Substitutions in an antibody Fv directed at a plasmid stabilization system protein

A tyrosine set in a helix among arginines and lysines marks the site considered here, on a plasmid stabilization system protein from Planctomycetaceae. The binder is an antibody Fv. Nothing here has been assayed, and all structures and effects on binding are computed.

Target sequence, possibly one domain of the protein: MKYKVEITPSAENDVEQAYCYIRNDSPVNAVRWRKQFYKIAGTLSRFPEGCGFALENELVDFEVRQKLHGSYRILFTVDGNRVIVLHVRHCARRTMRPDDIDHPNRYP

Starting Fv: VH: QVQLQESGPGLVAPSQSLSITCTVSGFSLTDDDDNWVRQPPGKGLEWLGMIIMEDITSYNSALKSRLSISKDNSKSQVFLKMNSLHTDDTARYYCARDDDNGLDYWGQGTTVTVSS VL: DIVLTQSPASLSASVGETVTITCRASGNILIFLAWYQQKQGKSPQLLVYYMSNLADGVPSRFSGSGSGTQYSLKINSLQPDDFGSYYCQHRYVFGATFGGGTKLEIK

Co-folded model of the target and the binder:
């Protein structure tokens, strides 16, 4: 089964901010990281449920899984035949608060 | 050498569908993205949509119900389809490569006229 | 969706003058703004990417700057070859949007 992968506005902003952060140290690495983000997000179309649960999964009433991309966690949910990428966070940041986690019902 | 070339129908009747083919060379559609942009006569540039590896697509929200982008990596071709044409869809249609720096290579574009 | 408002819509200037074209975004777009030049009858060409980086082959008399919601393209010492239309573009992770354009005419 192939899932439709969708990126939320919040996740888009997270990717842009991650790009800027990496670019401050290495423009080459920032470009590479951004290209690989597209590739990794695309791989979620095939076996998203093989990815483990994020700690945020315990804070909300819907499934939150994660996939690693370098030092970042891609937080997503599976909703029917859709994979919704909700957030992208640096691994060193603390667990998101429940109020800051986008609910997938906002993206029907 | 990177090149893109659009091939389209020229004249199309209203309510019909438009199909345009972008043939690329000098880069791989598995590595770089293809974007579609149009320009009505005397007007500005309008981004239509893009396709990236794994067949992930994104469309201009105002047009998305009428647009479909697909590709055939083995033929180095990207396809734009637009349904339910109006005379307002008369424009020059471009495909362009996106290598993360921007739309750095453009085709020469193909003019599509929507008229009875 | 982000809306880009370019100003002025058109301007006339003489060779040797310095001009500034602005692009205002409806929300914070960080560094993800590009500038394109389109000469009469030609395809657009990338001038500036990531707000301030010049594309290959672009003369140093062009410069991009900005932050947050306000962005500018400056052209020092205008040459006859600089007239045409200029477009700003915001680049999302998946997608893009263009400003309305600025037509630069030589006096």
């Amino acid at each position: 089964m192939k899932y439709k992968v969708e990126i939320t506005p919040s996740a888009e902003n997270d990717v842009e901010q991650a790009y800027c952060y990496i670019r401050n140290d290495s423009p080459v690495n920032a470009v590479r990281w951004r290209k690989q983000f597209y590739k990794i997000a695309g791989t979620l179309s095939r076996f998203p449920e093989g990815c483990g649960f994020a700690l945020e999964n315990e804070l909300v009433d819907f499934e939150v899984r994660q996939k690693l991309h370098g030092s970042y966690r891609i937080l997503f949910t599976v909703d029917g035949n859709r994979v919704i990428v909700l957030h992208v966070r640096h691994c060193a940041r603390r667990t998101m608060r429940p109020d800051d986690i986008d609910h997938p019902n906002r993206y029907p | 050498q990177v090149q893109l070339q659009e091939s389209g129908p020229g004249l199309v009747a209203p309510s019909q569908s438009l199909s345009i083919t972008c043939t690329v060379s000098g880069f791989s559609l598995t590595d770089d993205d293809d974007n579609w942009v149009r320009q009505p006569p005397g007007k500005g540039l309008e981004w239509l949509g893009m396709i990236i590896m794994e067949d992930i697509t994104s469309y201009n929200s105002a047009l998305k119900s009428r647009l479909s982008i697909s590709k055939d990596n083995s033929k180095s071709q990207v396809f734009l389809k637009m349904n339910s044409l109006h005379t307002d869809d008369t424009a020059r249609y471009y495909c362009a490569r996106d290598d993360d720096n921007g739309l750095d290579y453009w085709g020469q574009g193909t003019t599509v006229t929507v008229s009875s | 969706d982000i809306v880009l408002t370019q100003s002025p819509a058109s301007l006339s200037a003489s060779v040797g003058e310095t001009v500034t074209i602005t692009c205002r975004a409806s929300g914070n777009i960080l560094i993800f703004l590009a500038w394109y030049q389109q000469k009469q009858g030609k395809s657009p060409q990338l001038l500036v990417y990531y707000m301030s980086n010049l594309a290959d082959g672009v003369p140093s008399r062009f410069s991009g700057s900005g932050s947050g919601t306000q962005y500018s393209l400056k052209i020092n010492s205008l040459q006859p070859d600089d007239f045409g239309s200029y477009y700003c573009q915001h680049r999302y992770v998946f997608g893009a949007t263009f400003g309305g354009g600025t037509k630069l005419e030589i006096k």

Numbering is sequential along each chain. Binder residues are labelled heavy or light, and all others, including that tyrosine, Y38, belong to the target. Each design is made from, and compared with, the parent sequence, meaning the best so far.

The prediction for light F32Y with light F94W is impaired binding. Both substitutions enlarge an aromatic side chain, but neither this design nor the starting Fv can be placed reliably on the target, so contacts offer no explanation.

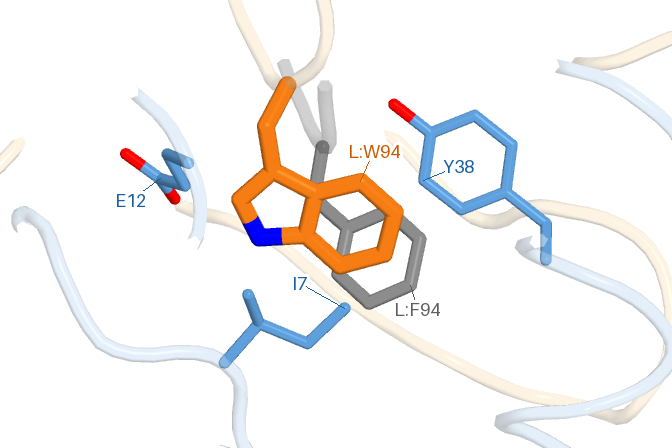
Light F94W near target I7, E12 and Y38, with the old side chain gray, the new one orange and target residues blue. Here and below, any dashes link polar atoms that lie close in one sampled model; the text counts only contacts that most of the models share.

Light F94G may render the binder less potent than the parent sequence, as modelled. It strips a ring from CDR-L3, and the binding mode remains uncertain.

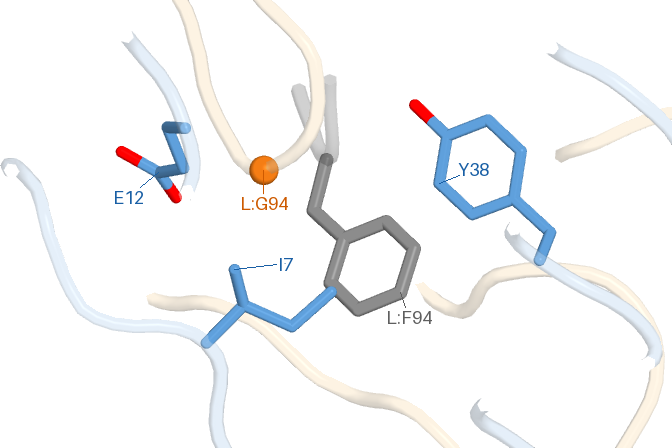
Light F94G near target I7, E12 and Y38.

Once heavy D32E and heavy D100E are made, the predicted interaction is undermined. Both side chains keep their charge and gain a methylene, but no dependable arrangement emerges.

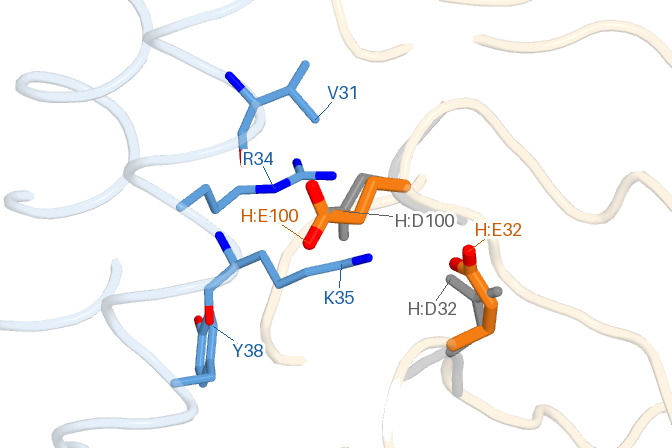
Heavy D100E and heavy D32E near target V31, R34, K35 and Y38.

Should light F32Y be made alone, recognition is expected to deteriorate. It adds only a hydroxyl to CDR-L1, and the structure is too uncertain to show why that matters.

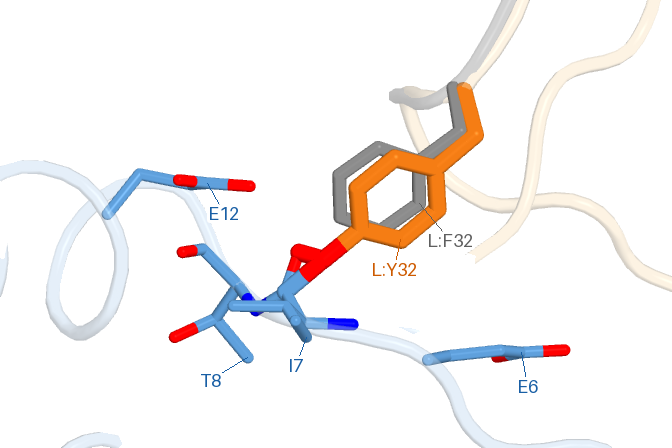
Light F32Y near target E6, I7, T8 and E12, with the old binder overlaid on the new pose.

For heavy M53P with light V93F, the calculation gives impaired binding. The placement is still unresolved, and the effects of the rigid proline and the bulkier phenylalanine cannot be separated.

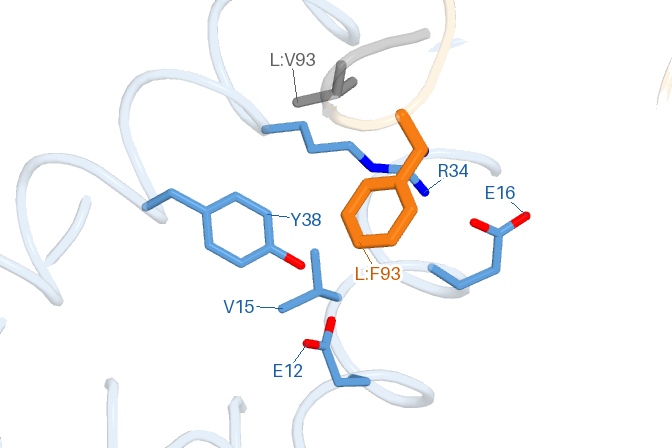
Light V93F near target E12, V15, E16, R34 and Y38, with the old binder overlaid on the new pose.

Light F94Y is predicted to leave the binder less potent. No trustworthy contacts explain the cost of this hydroxyl, and the starting Fv remains the parent sequence.

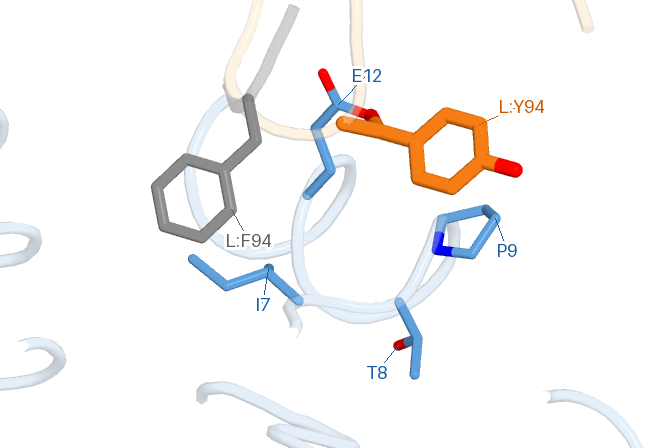
Light F94Y near target I7, T8, P9 and E12, with the old binder overlaid on the new pose.

Once light Y92G is made, the modelled interaction is greatly strengthened. The Fv now adopts a defined position, in which light G92 only grazes E12, E16 and Y38. Since glycine offers so little contact, the tyrosine may have obstructed docking, or the freer backbone may let CDR-L3 seat its neighbouring residues. This design becomes the parent sequence.

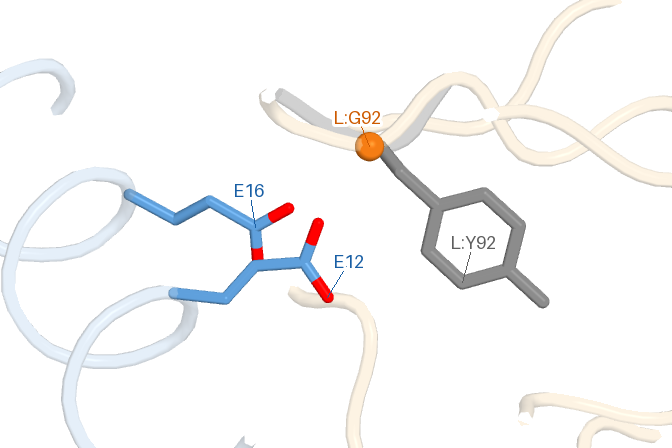
Light Y92G near target E12 and E16.

Should light F32I and light Y50R be made, recognition is predicted to deteriorate sharply. In the parent sequence, light F32 lies against E16, Y19 and C20, while light Y50 rests on Y19 and R23 and hydrogen-bonds to Y19. Neither replacement holds a lasting contact, and heavy E54 loses its salt bridge to R46. Flat rings may suit this helix face, and arginine may be repelled by R23, though neither substitution is tested alone.

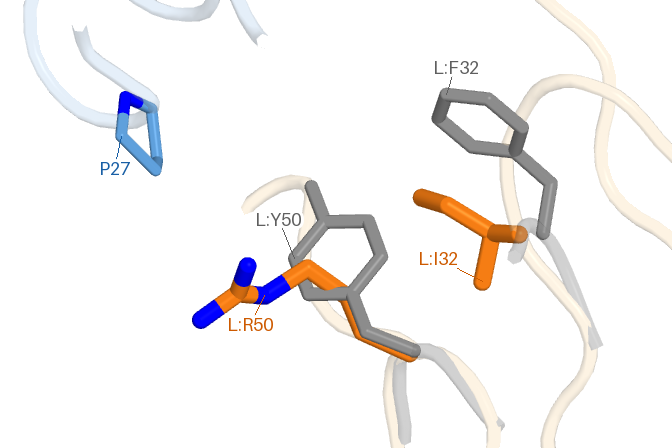
Light F32I and light Y50R with target P27, the old binder overlaid on the new pose.

The computed result for light F94R is impaired binding. The phenylalanine nestles against V5, I7 and Y38. Arginine hydrogen-bonds to the I7 backbone but leaves V5 and Y38 for T8, P9 and E12, and light R91 loses its hydrogen bond to Y38. The new polar contacts apparently do not repay the lost hydrophobic burial.

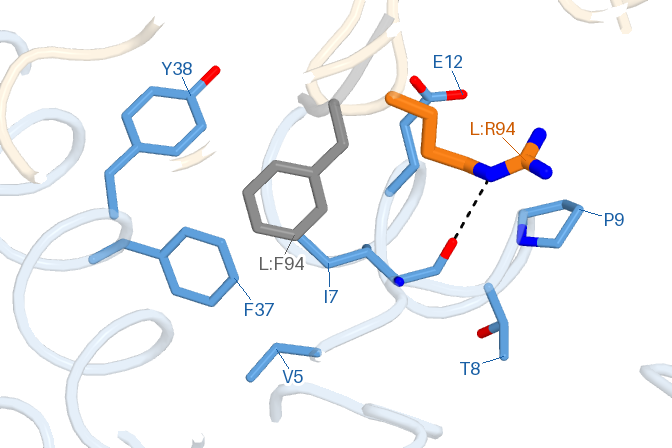
Light F94R near target V5, I7, T8, P9, E12 and Y38.

Light V93M with light F94Q may render the binder far less potent, by prediction. Light V93 fits among I7, E12, V15, F37 and Y38, with backbone hydrogen bonds to E12 and Y38. Methionine gives up V15, F37 and the bond to Y38, while glutamine, like arginine before it, abandons V5 and Y38. Together they seem to loosen the hold of CDR-L3 on this hydrophobic patch.

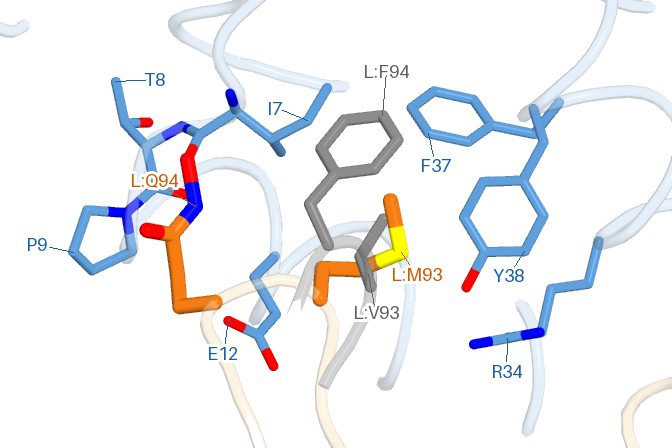
Light V93M and light F94Q near target I7, P9, E12, F37 and Y38.

Once heavy M53E and light R91W are made, the computed interaction is severely undermined. Heavy M53 lies along K35 and K39, whereas glutamate scarcely reaches K39 despite its complementary charge. Tryptophan removes the positive charge of light R91 from beside R34, but also its hydrogen bond to Y38. Heavy D31 and heavy D32 lose their bonds to K35, and these combined losses probably outweigh any electrostatic relief.

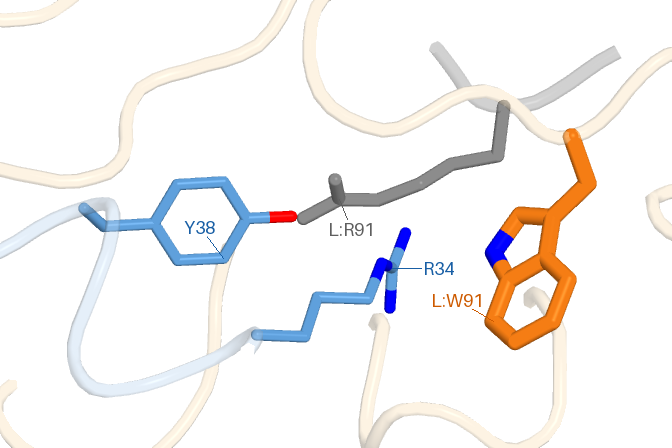
Light R91W near target R34 and Y38.

Should heavy I56S and light Y50Q be made, recognition is expected to deteriorate markedly. Serine loses the contacts of heavy I56 with V5 and A41. Glutamine hydrogen-bonds to Y19 and R23 but lacks the tyrosine's packing against them. Each substitution removes nonpolar surface, a plausible cause, although their shares are unknown.

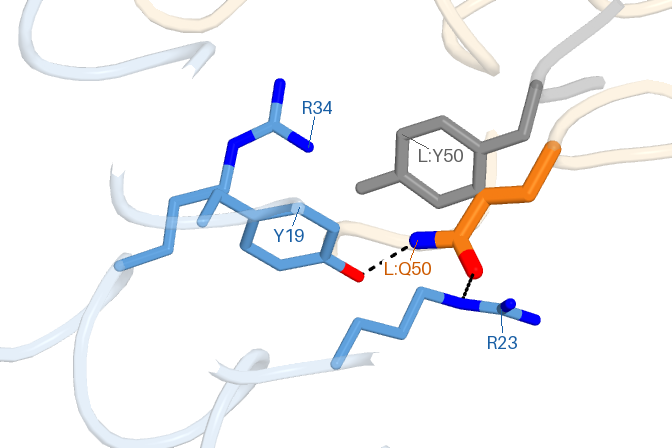
Light Y50Q near target Y19, R23 and R34.

The prediction for heavy M53F with heavy D100F is improved binding. Heavy F53 keeps the methionine's contacts with K35 and K39 and adds Y38. In CDR-H3, heavy D100 hydrogen-bonds to Y19, touches V31 and forms a salt bridge with R34, whereas heavy F100 lies against R34 and Y38. Light Y50 gains a hydrogen bond to R34 and light R91 no longer crowds that like charge, although heavy D32 loses its salt bridge to K35. Enclosing Y38 with rings may be worth more than the lost ion pairs. Both substitutions enter the parent sequence, with neither credited alone.

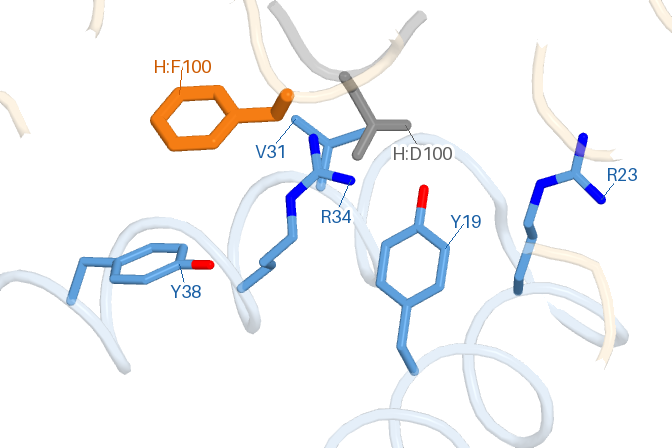
Heavy D100F near target Y19, R23, V31, R34 and Y38.

Heavy D55V with light V93F is modelled as less potent than the new parent sequence. Heavy position 55 stays marginal, brushing V5 and S45 instead of K2. Light F93 leaves I7, E12 and F37 for E16, Y19 and R34, and light H90 loses its hydrogen bond to E16. The ring appears too large for the valine's niche.

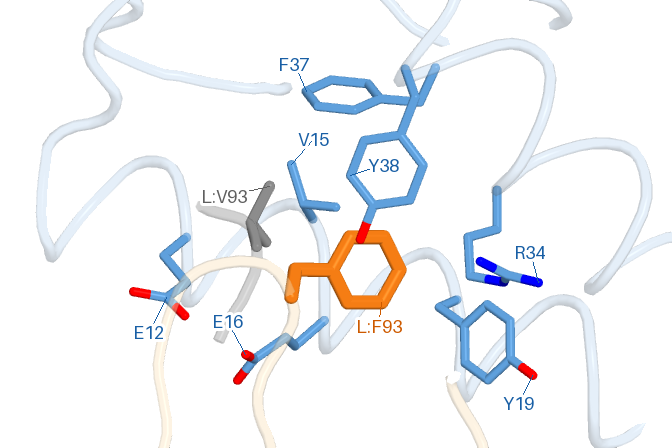
Light V93F near target E12, V15, E16, Y19, F37 and Y38.

Once heavy F100W is made, the predicted interaction is roughly preserved. Tryptophan keeps Y38 and exchanges R34 for K35, suggesting that either ring can cover the tyrosine. The parent sequence retains phenylalanine.

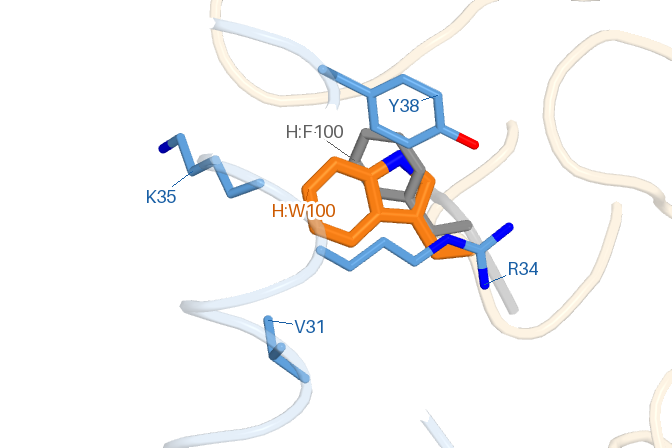
Heavy F100W near target V31, R34, K35 and Y38.

Should heavy D55V and light F94V be made, modelled recognition deteriorates. Here heavy V55 settles against K2, V5 and S45 and forms a backbone hydrogen bond with V5. Light V94, however, keeps I7 and gains E12 while losing V5, E6 and Y38, and heavy F53 and heavy F100 lose K35 and R34, respectively. The missing ring is a plausible cause, though this pair does not isolate it.

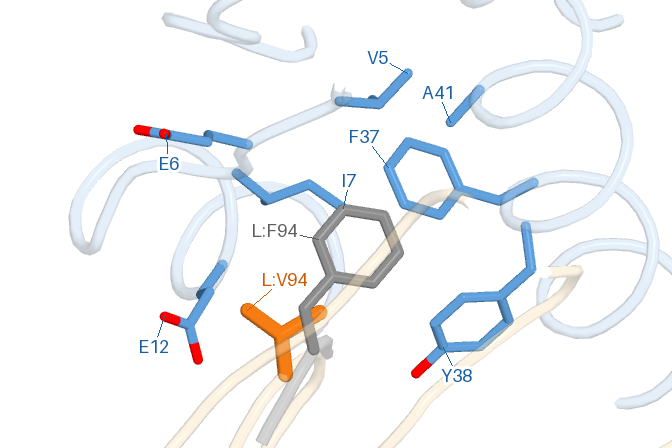
Light F94V near target V5, E6, I7, E12 and Y38.

For light N28D, the calculation gives essentially unaltered binding. Both side chains only skim N13 and E16, so the added charge probably lies too far out to matter. The parent sequence is kept.

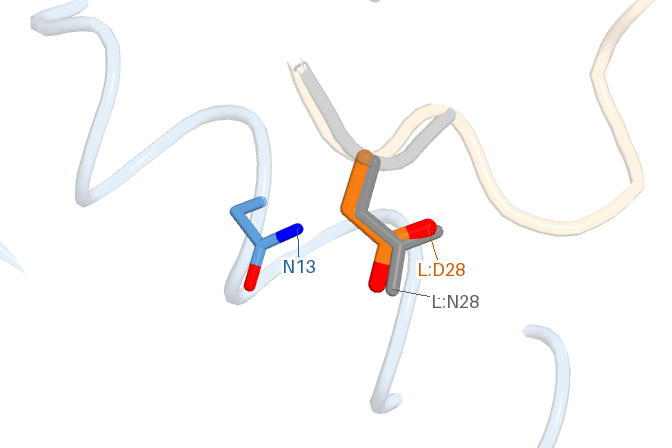
Light N28D near target N13.

The best design overall carries light Y92G, heavy M53F and heavy D100F. It is predicted to bind far better than the starting Fv, with moderate confidence in the modelled interface.

Its sequence: VH: QVQLQESGPGLVAPSQSLSITCTVSGFSLTDDDDNWVRQPPGKGLEWLGMIIFEDITSYNSALKSRLSISKDNSKSQVFLKMNSLHTDDTARYYCARDDFNGLDYWGQGTTVTVSS VL: DIVLTQSPASLSASVGETVTITCRASGNILIFLAWYQQKQGKSPQLLVYYMSNLADGVPSRFSGSGSGTQYSLKINSLQPDDFGSYYCQHRGVFGATFGGGTKLEIK

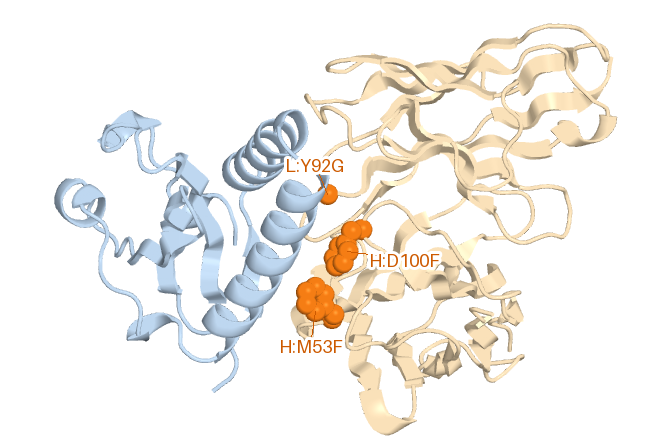
The whole final complex, with the target pale blue, the binder pale orange and side chains that differ from the start as orange spheres.

The predictions favor a binder that surrounds Y38 with hydrophobic side chains: heavy I52, heavy F53, phenylalanine or tryptophan at heavy position 100, a compact valine at light position 93 and phenylalanine at light position 94. The last two also reach I7, and glycine at light position 92 appears to let them settle there. Light R91 hydrogen-bonds to Y38 and light H90 to E16. On the flanks, the favored design keeps the rings of light F32 and light Y50 against Y19, aliphatic light L30 and light I31 against C20, heavy I56 against V5 and A41, and heavy K64 paired with E6.

The predictions disfavor tyrosine at light positions 92 and 32 and every tested replacement of light F94. From paired substitutions only, they also argue against larger residues at light position 93 and against trading nonpolar contacts for polar ones at heavy positions 53 and 56 or light position 50. Although the site is rich in charge, close nonpolar packing generally appears to count for more than added hydrogen bonds or complementary charges.